# Fitting a nanobody to ribosomal protein L24

How can a binder cover a small nonpolar patch surrounded by charges of both signs? Burying such a patch is generally favorable, but nearby charged groups lose water and need polar partners in return. This is the problem posed by a site on ribosomal protein L24 from Agaricomycotina. Every structure and binding effect described here comes from computation, and none has been measured.

Target sequence: MSSPLSKELRSKHTTRSLPIRKDDEVLIVRGKYKGREGKVTQVYRKKWVIHVERVHVEKSNAATVPVGIHPSNVVITNLKLDSDRRAILERKGSKESAKTEKKESGDVEMVE

Starting nanobody sequence: QVKLQESGGGLVQPGGSLRLSCASSVPVSSWLRMGWYRQAPGKQRELVAGITSGGGTYYADSVKGRFTISRDDAKNTVFLQMNSLTTEDTAVYYCNAFRYEDDELDYYWGQGTQVTVSS

This is the structural model for those sequences.
Amino acid sequence: MSSPLSKELRSKHTTRSLPIRKDDEVLIVRGKYKGREGKVTQVYRKKWVIHVERVHVEKSNAATVPVGIHPSNVVITNLKLDSDRRAILERKGSKESAKTEKKESGDVEMVE
Amino acid sequence: QVKLQESGGGLVQPGGSLRLSCASSVPVSSWLRMGWYRQAPGKQRELVAGITSGGGTYYADSVKGRFTISRDDAKNTVFLQMNSLTTEDTAVYYCNAFRYEDDELDYYWGQGTQVTVSS
């Protein structure tokens, strides 16, 4: 369940997308809520949606309910970094480099 | 070259008002979203308000009801009307805007304008 990175983050981390996580910051780029931004408050991998801070609808009983946003409709603008996330970024960067070299040599370096 | 230029900051007493402006060197309708962030000394930059290309507005909880964001397409300018100011509103206010073209999201920041609320 992945979302694209912003242009700045793509350059910084040499990858185009990441699995989206709680506390990442996103901008909604398609759909009814296009242009809205906020922190990811929940990720529902089974339902293939996320909730974004302050993106709600009001029910007839005046309660507010979070809107489900599909990850393909958002772009990550700021990453929540921890050790797991840093390891993923490092592996994806290595994989991109190794893939380029593999195309030339035909061999695969299985340990990075 | 895309530029965002803030103006309207200054010194104001608690309970007072200020109106910030952000002039855009390109049509404001071309931005996916324009908005305002602020950063107080020793604190992280935080959202204040935004206005989408479709005209929808949104606000941080701390300013809702006191601040109003608007845009004037003819002037290529976004405004932030700030009412009922308190010392907690003291910060550098930054205009920013997001552009989404060819499946790439990019963003731009202004230089910032100082707002100081003190008696």

Numbering runs sequentially along each chain, with no antibody scheme applied. The target's L27, V29 and V75 form the patch, with K7, E8, R30, R36 and E37 around it. All mutations are in the nanobody, and each design is compared with its parent, the best design so far.

## CDR1 and CDR2 along the G35–E37 strand

What happens when R33Y in CDR1 joins S53E and Y58F in CDR2? R33 forms a salt bridge with the target's E37, S53 grazes K34, and Y58 lies against R36 and E37, hydrogen-bonding to the latter. This design ranks far worse and has no reliable pose. Removing two polar partners of E37 may be responsible, but the mutations cannot be separated.

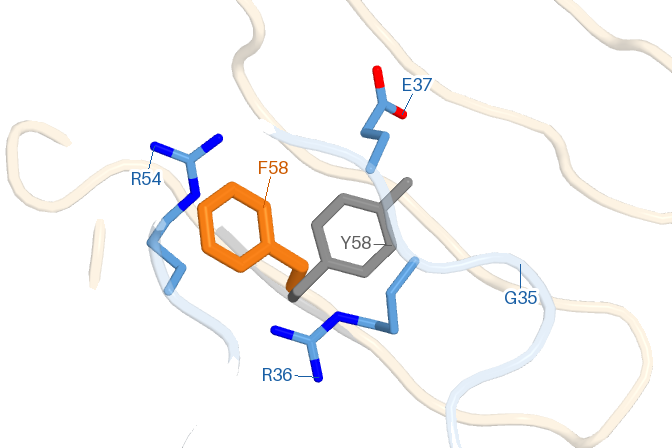
Y58F overlaid on the parent's pose near G35, R36, E37 and R54, with the old side chain gray, the new orange and the target blue. The close-ups each come from a single predicted structure, whose polar contacts are dashed; the text counts only contacts that most of the models share.

How does T52I fare in CDR2, where threonine rests on the target's G35? Predicted affinity is about the same, so the parent stays. Isoleucine also rests on G35, suggesting that the hydroxyl matters little here.

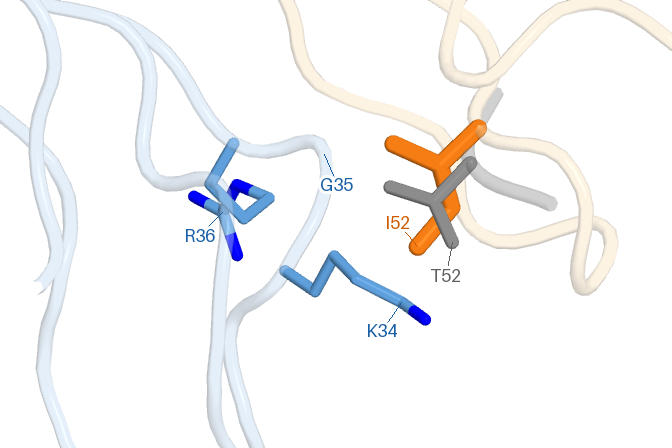
T52I beside the target's K34, G35 and R36.

What does R33D do to the residue that touches G35 and pairs with E37? It is expected to reduce affinity sharply, and no dependable pose emerges. Replacing a long cation with a short anion probably turns attraction to E37 into repulsion.

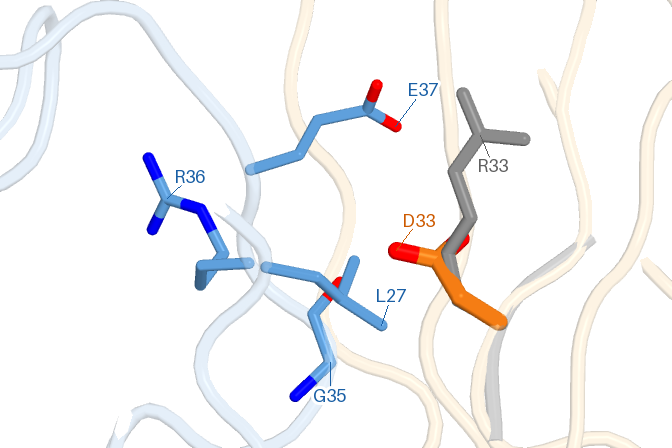
R33D overlaid on the parent's pose near L27, G35, R36 and E37.

How do L32T and Y58H behave together? L32 in CDR1 spans the target's L27, V29, K34 and G35, while Y58 contacts R36 and E37. The ranking is essentially unchanged, and the parent is kept. In a shifted pose, T32 touches only K34 and the R33 salt bridge disappears. H58 and R33 both hydrogen-bond to the G35 backbone, which may offset the losses.

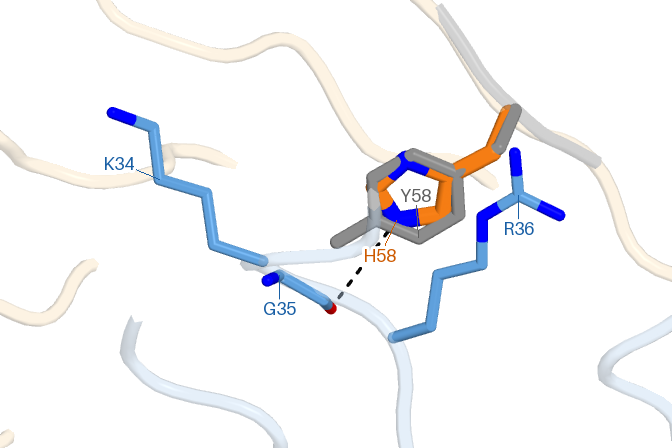
Y58H near K34, G35 and R36, with the parent overlaid on the new pose.

## CDR3 and the nonpolar patch

What follows from L105Y in CDR3? The leucine contacts the target's L27 and V75 and makes a main-chain hydrogen bond with K7. Predicted affinity is higher, and this design becomes the parent. Tyrosine keeps that bond and covers V29 and V75, while the binder's F98 reaches V75 and E104 pairs with R16. This repacking may outweigh the loss of Y100's contacts with V29 and R30.

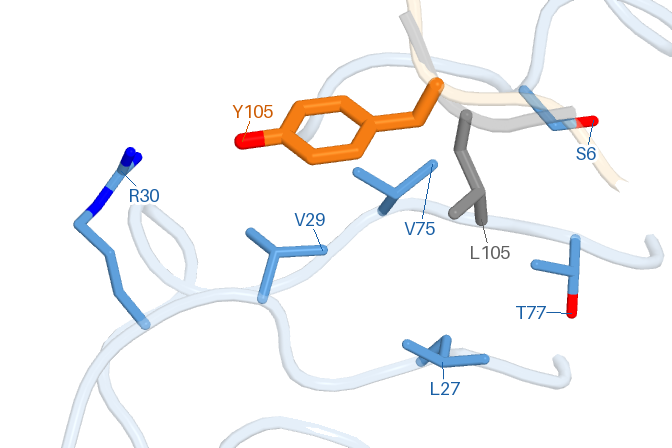
L105Y among S6, L27, V29, R30, V75 and T77.

What if CDR3 now takes F98Y, Y105V and Y107T? F98 contacts L27, V75 and T77, and Y105 covers V29 and V75. Y107 by now touches L27 and T77 and hydrogen-bonds to E37. The combination ranks better, and all three mutations carry forward. Y98 lies on L27 and T77, V105 meets S6, L27 and V75 while keeping the K7 bond, and T107 only brushes S6 and E8. Y100 regains V29 and R30, so the loop may fit better overall, though no single mutation can be credited.

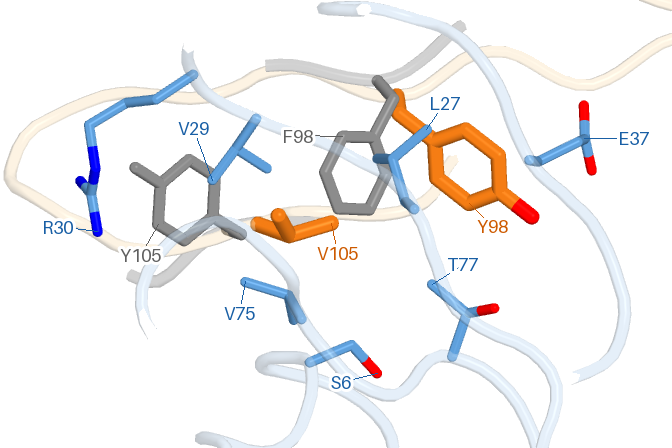
Y105V and F98Y with S6, L27, V29, R30, E37, V75 and T77.

## Where the three loops meet the target

How does the calculation treat R33H, Y58D and Y98E together? R33 pairs with E37, Y58 hydrogen-bonds to E37 and the G35 backbone, and Y98 covers L27 and T77. The design is strongly disfavored, with no trustworthy pose. Losing arginine while adding acid near E37 is a plausible cause, although each mutation's share is unknown.

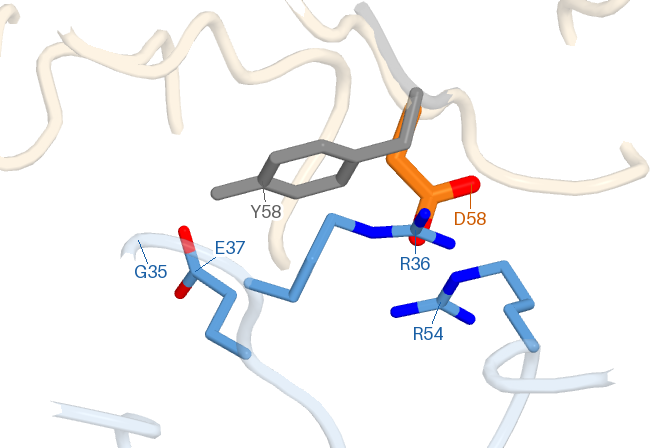
Y58D overlaid on the parent's pose near G35, R36, E37 and R54.

What comes of pairing L32T with Y100R? L32 stretches from L27 to G35, and Y100 in CDR3 rests on V29 and hydrogen-bonds to R30. Predicted affinity is lower. T32 retains only L27, while R100 touches V29 and bonds to its backbone. The binder's D103 trades its R30 salt bridge for one with R16. Thinner packing and the lost links to R30 could both contribute.

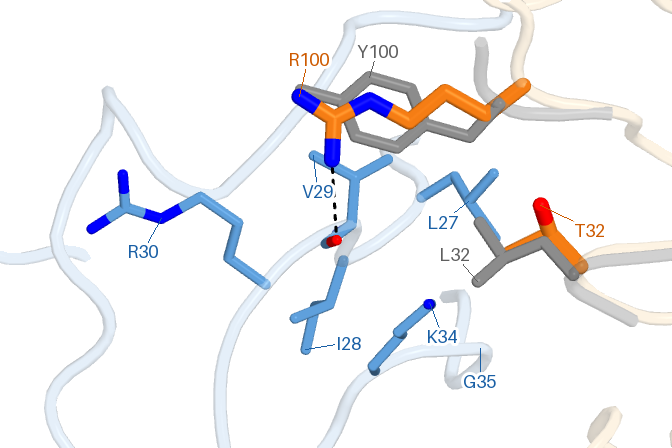
L32T and Y100R near L27, I28, V29, R30, K34 and G35.

What is the effect of D106T, at a CDR3 aspartate paired with the target's K7? Predicted affinity hardly moves, and the parent stays. Threonine merely skims K7 and E8, so this salt bridge seems dispensable, perhaps because water competes for it.

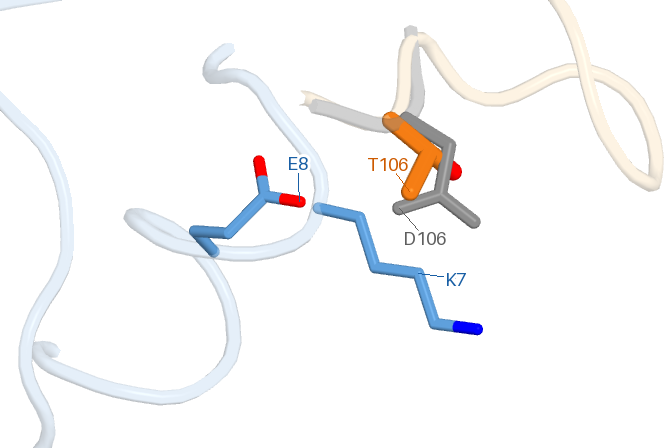
D106T beside K7 and E8.

How does Y58M compare with a tyrosine that lies on R36 and E37 and hydrogen-bonds to E37 and the G35 backbone? It ranks worse. Methionine preserves the packing but makes neither bond, suggesting that this position needs a polar interaction of some kind.

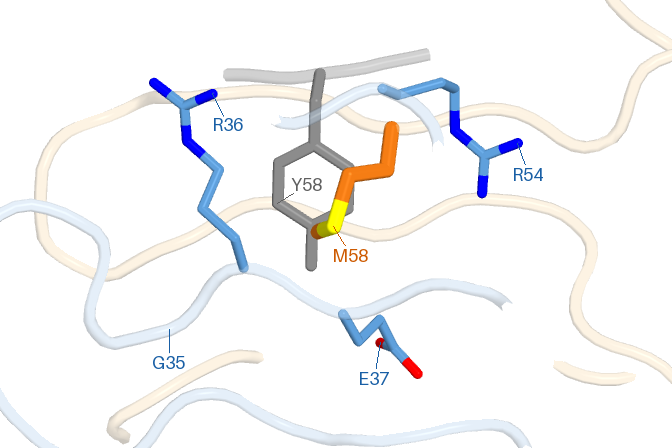
Y58M near G35, R36, E37 and R54.

What results from Y58F with Y100D? Y58 bonds to G35 and E37, and Y100 engages V29 and R30. The pair is expected to reduce affinity. F58 still touches R36 and E37 but lacks the hydrogen bonds, D100 finds no stable contact, and L32 leaves L27, V29 and G35. Either mutation could account for the drop.

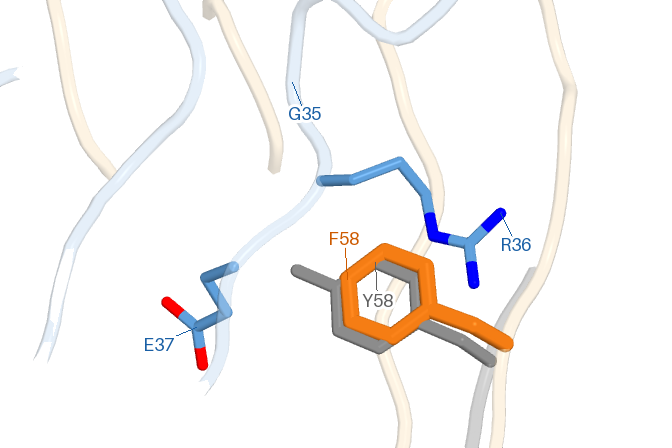
Y58F beside G35, R36 and E37.

## The CDR1 and CDR2 side of the interface

What does L32W do where leucine contacts L27, V29, K34 and G35? Predicted affinity is much lower. Tryptophan touches the same residues, and R33 loses its packing on G35. The contacts do not explain so large a fall, though crowding is possible.

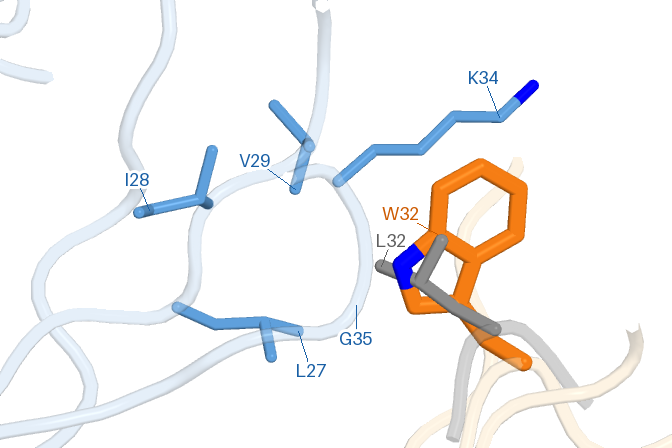
L32W among L27, I28, V29, K34 and G35.

Where does a design with L32T, Y58K and T107D rank? L32 covers the patch, Y58 lies along G35 to E37, and T107 is at the fringe of S6 and E8. It ranks far worse and yields no credible pose. Lysine near R36 and aspartate near E8 could each meet repulsion, but neither is tested alone.

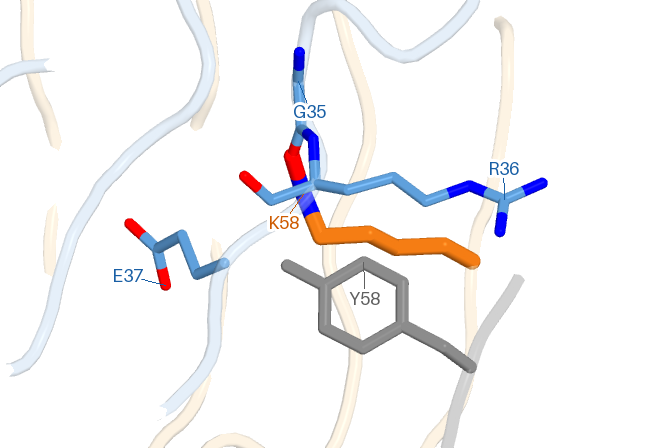
Y58K with the target's G35, R36 and E37.

How do W31F and Y58D perform together? W31 in CDR1 has no persistent target contact, while Y58 touches R36 and bonds to G35 and E37. The pair is expected to enhance affinity and becomes the parent. F31 likewise has no lasting contact, but D58 forms a salt bridge with R36. R33 now bonds to the G35 backbone and Y98 to E37, taking over the tyrosine's partners. This exchange may explain the gain, though W31F could contribute indirectly. The earlier design containing D58 lacked both R33 and Y98.

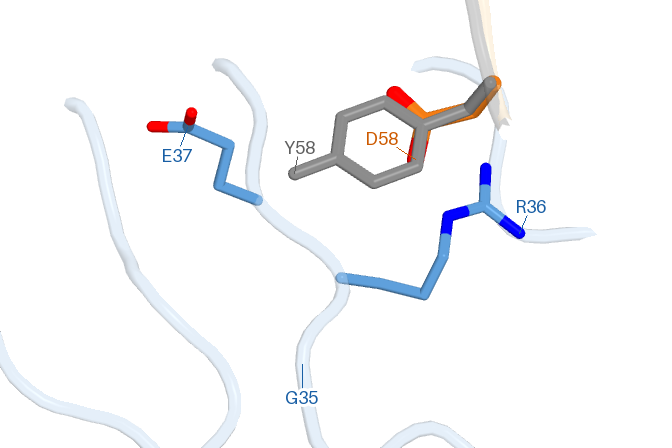
Y58D beside G35, R36 and E37.

## Around L27 and E37

What happens with T52Q and Y98N? T52 rests on G35, and Y98 covers L27, E37 and T77 while hydrogen-bonding to E37. The calculation disfavors this design. Q52 adds contact with R36, but N98 keeps only L27, and the binder's framework residues Y37 and L47 stop packing against E37. Losing the ring is a likely cause, although T52Q may share in it.

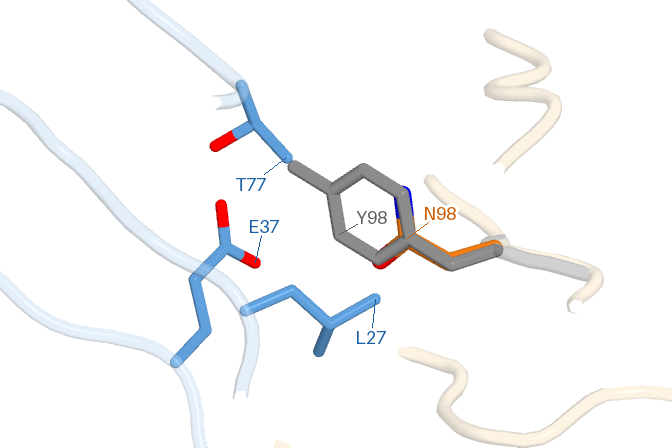
Y98N near L27, E37 and T77.

How does Y98D fare at this same tyrosine, which links L27, T77 and E37? Predicted affinity falls steeply. Aspartate still touches L27 but brings negative charge close to E37, and the framework packing there is again lost. Repulsion and reduced coverage probably outweigh a new salt bridge between D58 and the target's R54.

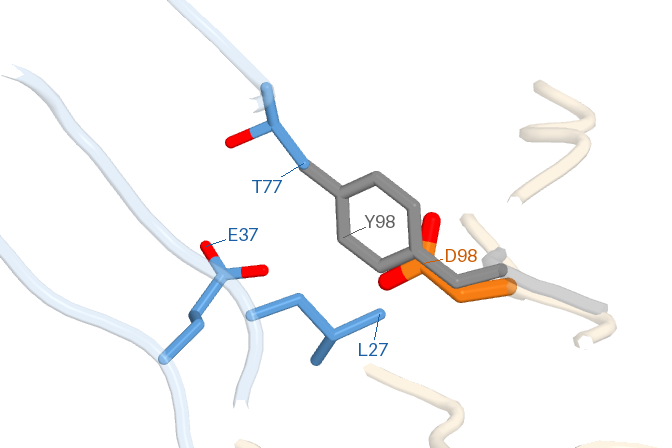
Y98D near L27, E37 and T77.

## What the target asks of a binder

The best design carries W31F, Y58D, F98Y, L105V and Y107T. It ranks far better than the starting nanobody, and its interface is predicted with confidence.

Its sequence: QVKLQESGGGLVQPGGSLRLSCASSVPVSSFLRMGWYRQAPGKQRELVAGITSGGGTDYADSVKGRFTISRDDAKNTVFLQMNSLTTEDTAVYYCNAYRYEDDEVDTYWGQGTQVTVSS

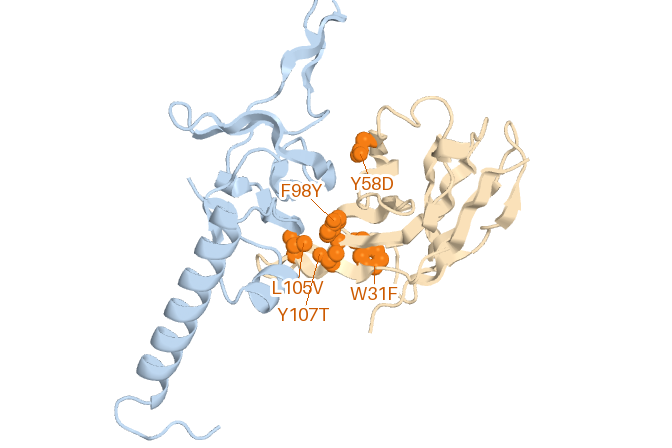
The whole complex, with the target pale blue, the binder pale orange and side chains that differ from the start as orange spheres.

The predictions favor a binder that surrounds the target's E37 with suitable partners: arginine at 33 for a salt bridge, with Y98 and framework Y37 for hydrogen bonds. Position 98 appears to need an aromatic ring that covers L27 and T77. At 58, they favor a polar interaction, with aspartate facing R36 in the best design, where R33 and Y98 are also present.

Over the nonpolar patch, the favored arrangement has leucine at 32, tyrosine at 100 linking V29 to R30, and valine at 105 with its backbone bonded to K7. Positions 52 and 106 tolerate I and T, respectively, with no predicted gain. The calculations argue against acids at 33 or 98, tryptophan at 32, and a purely nonpolar side chain at 58.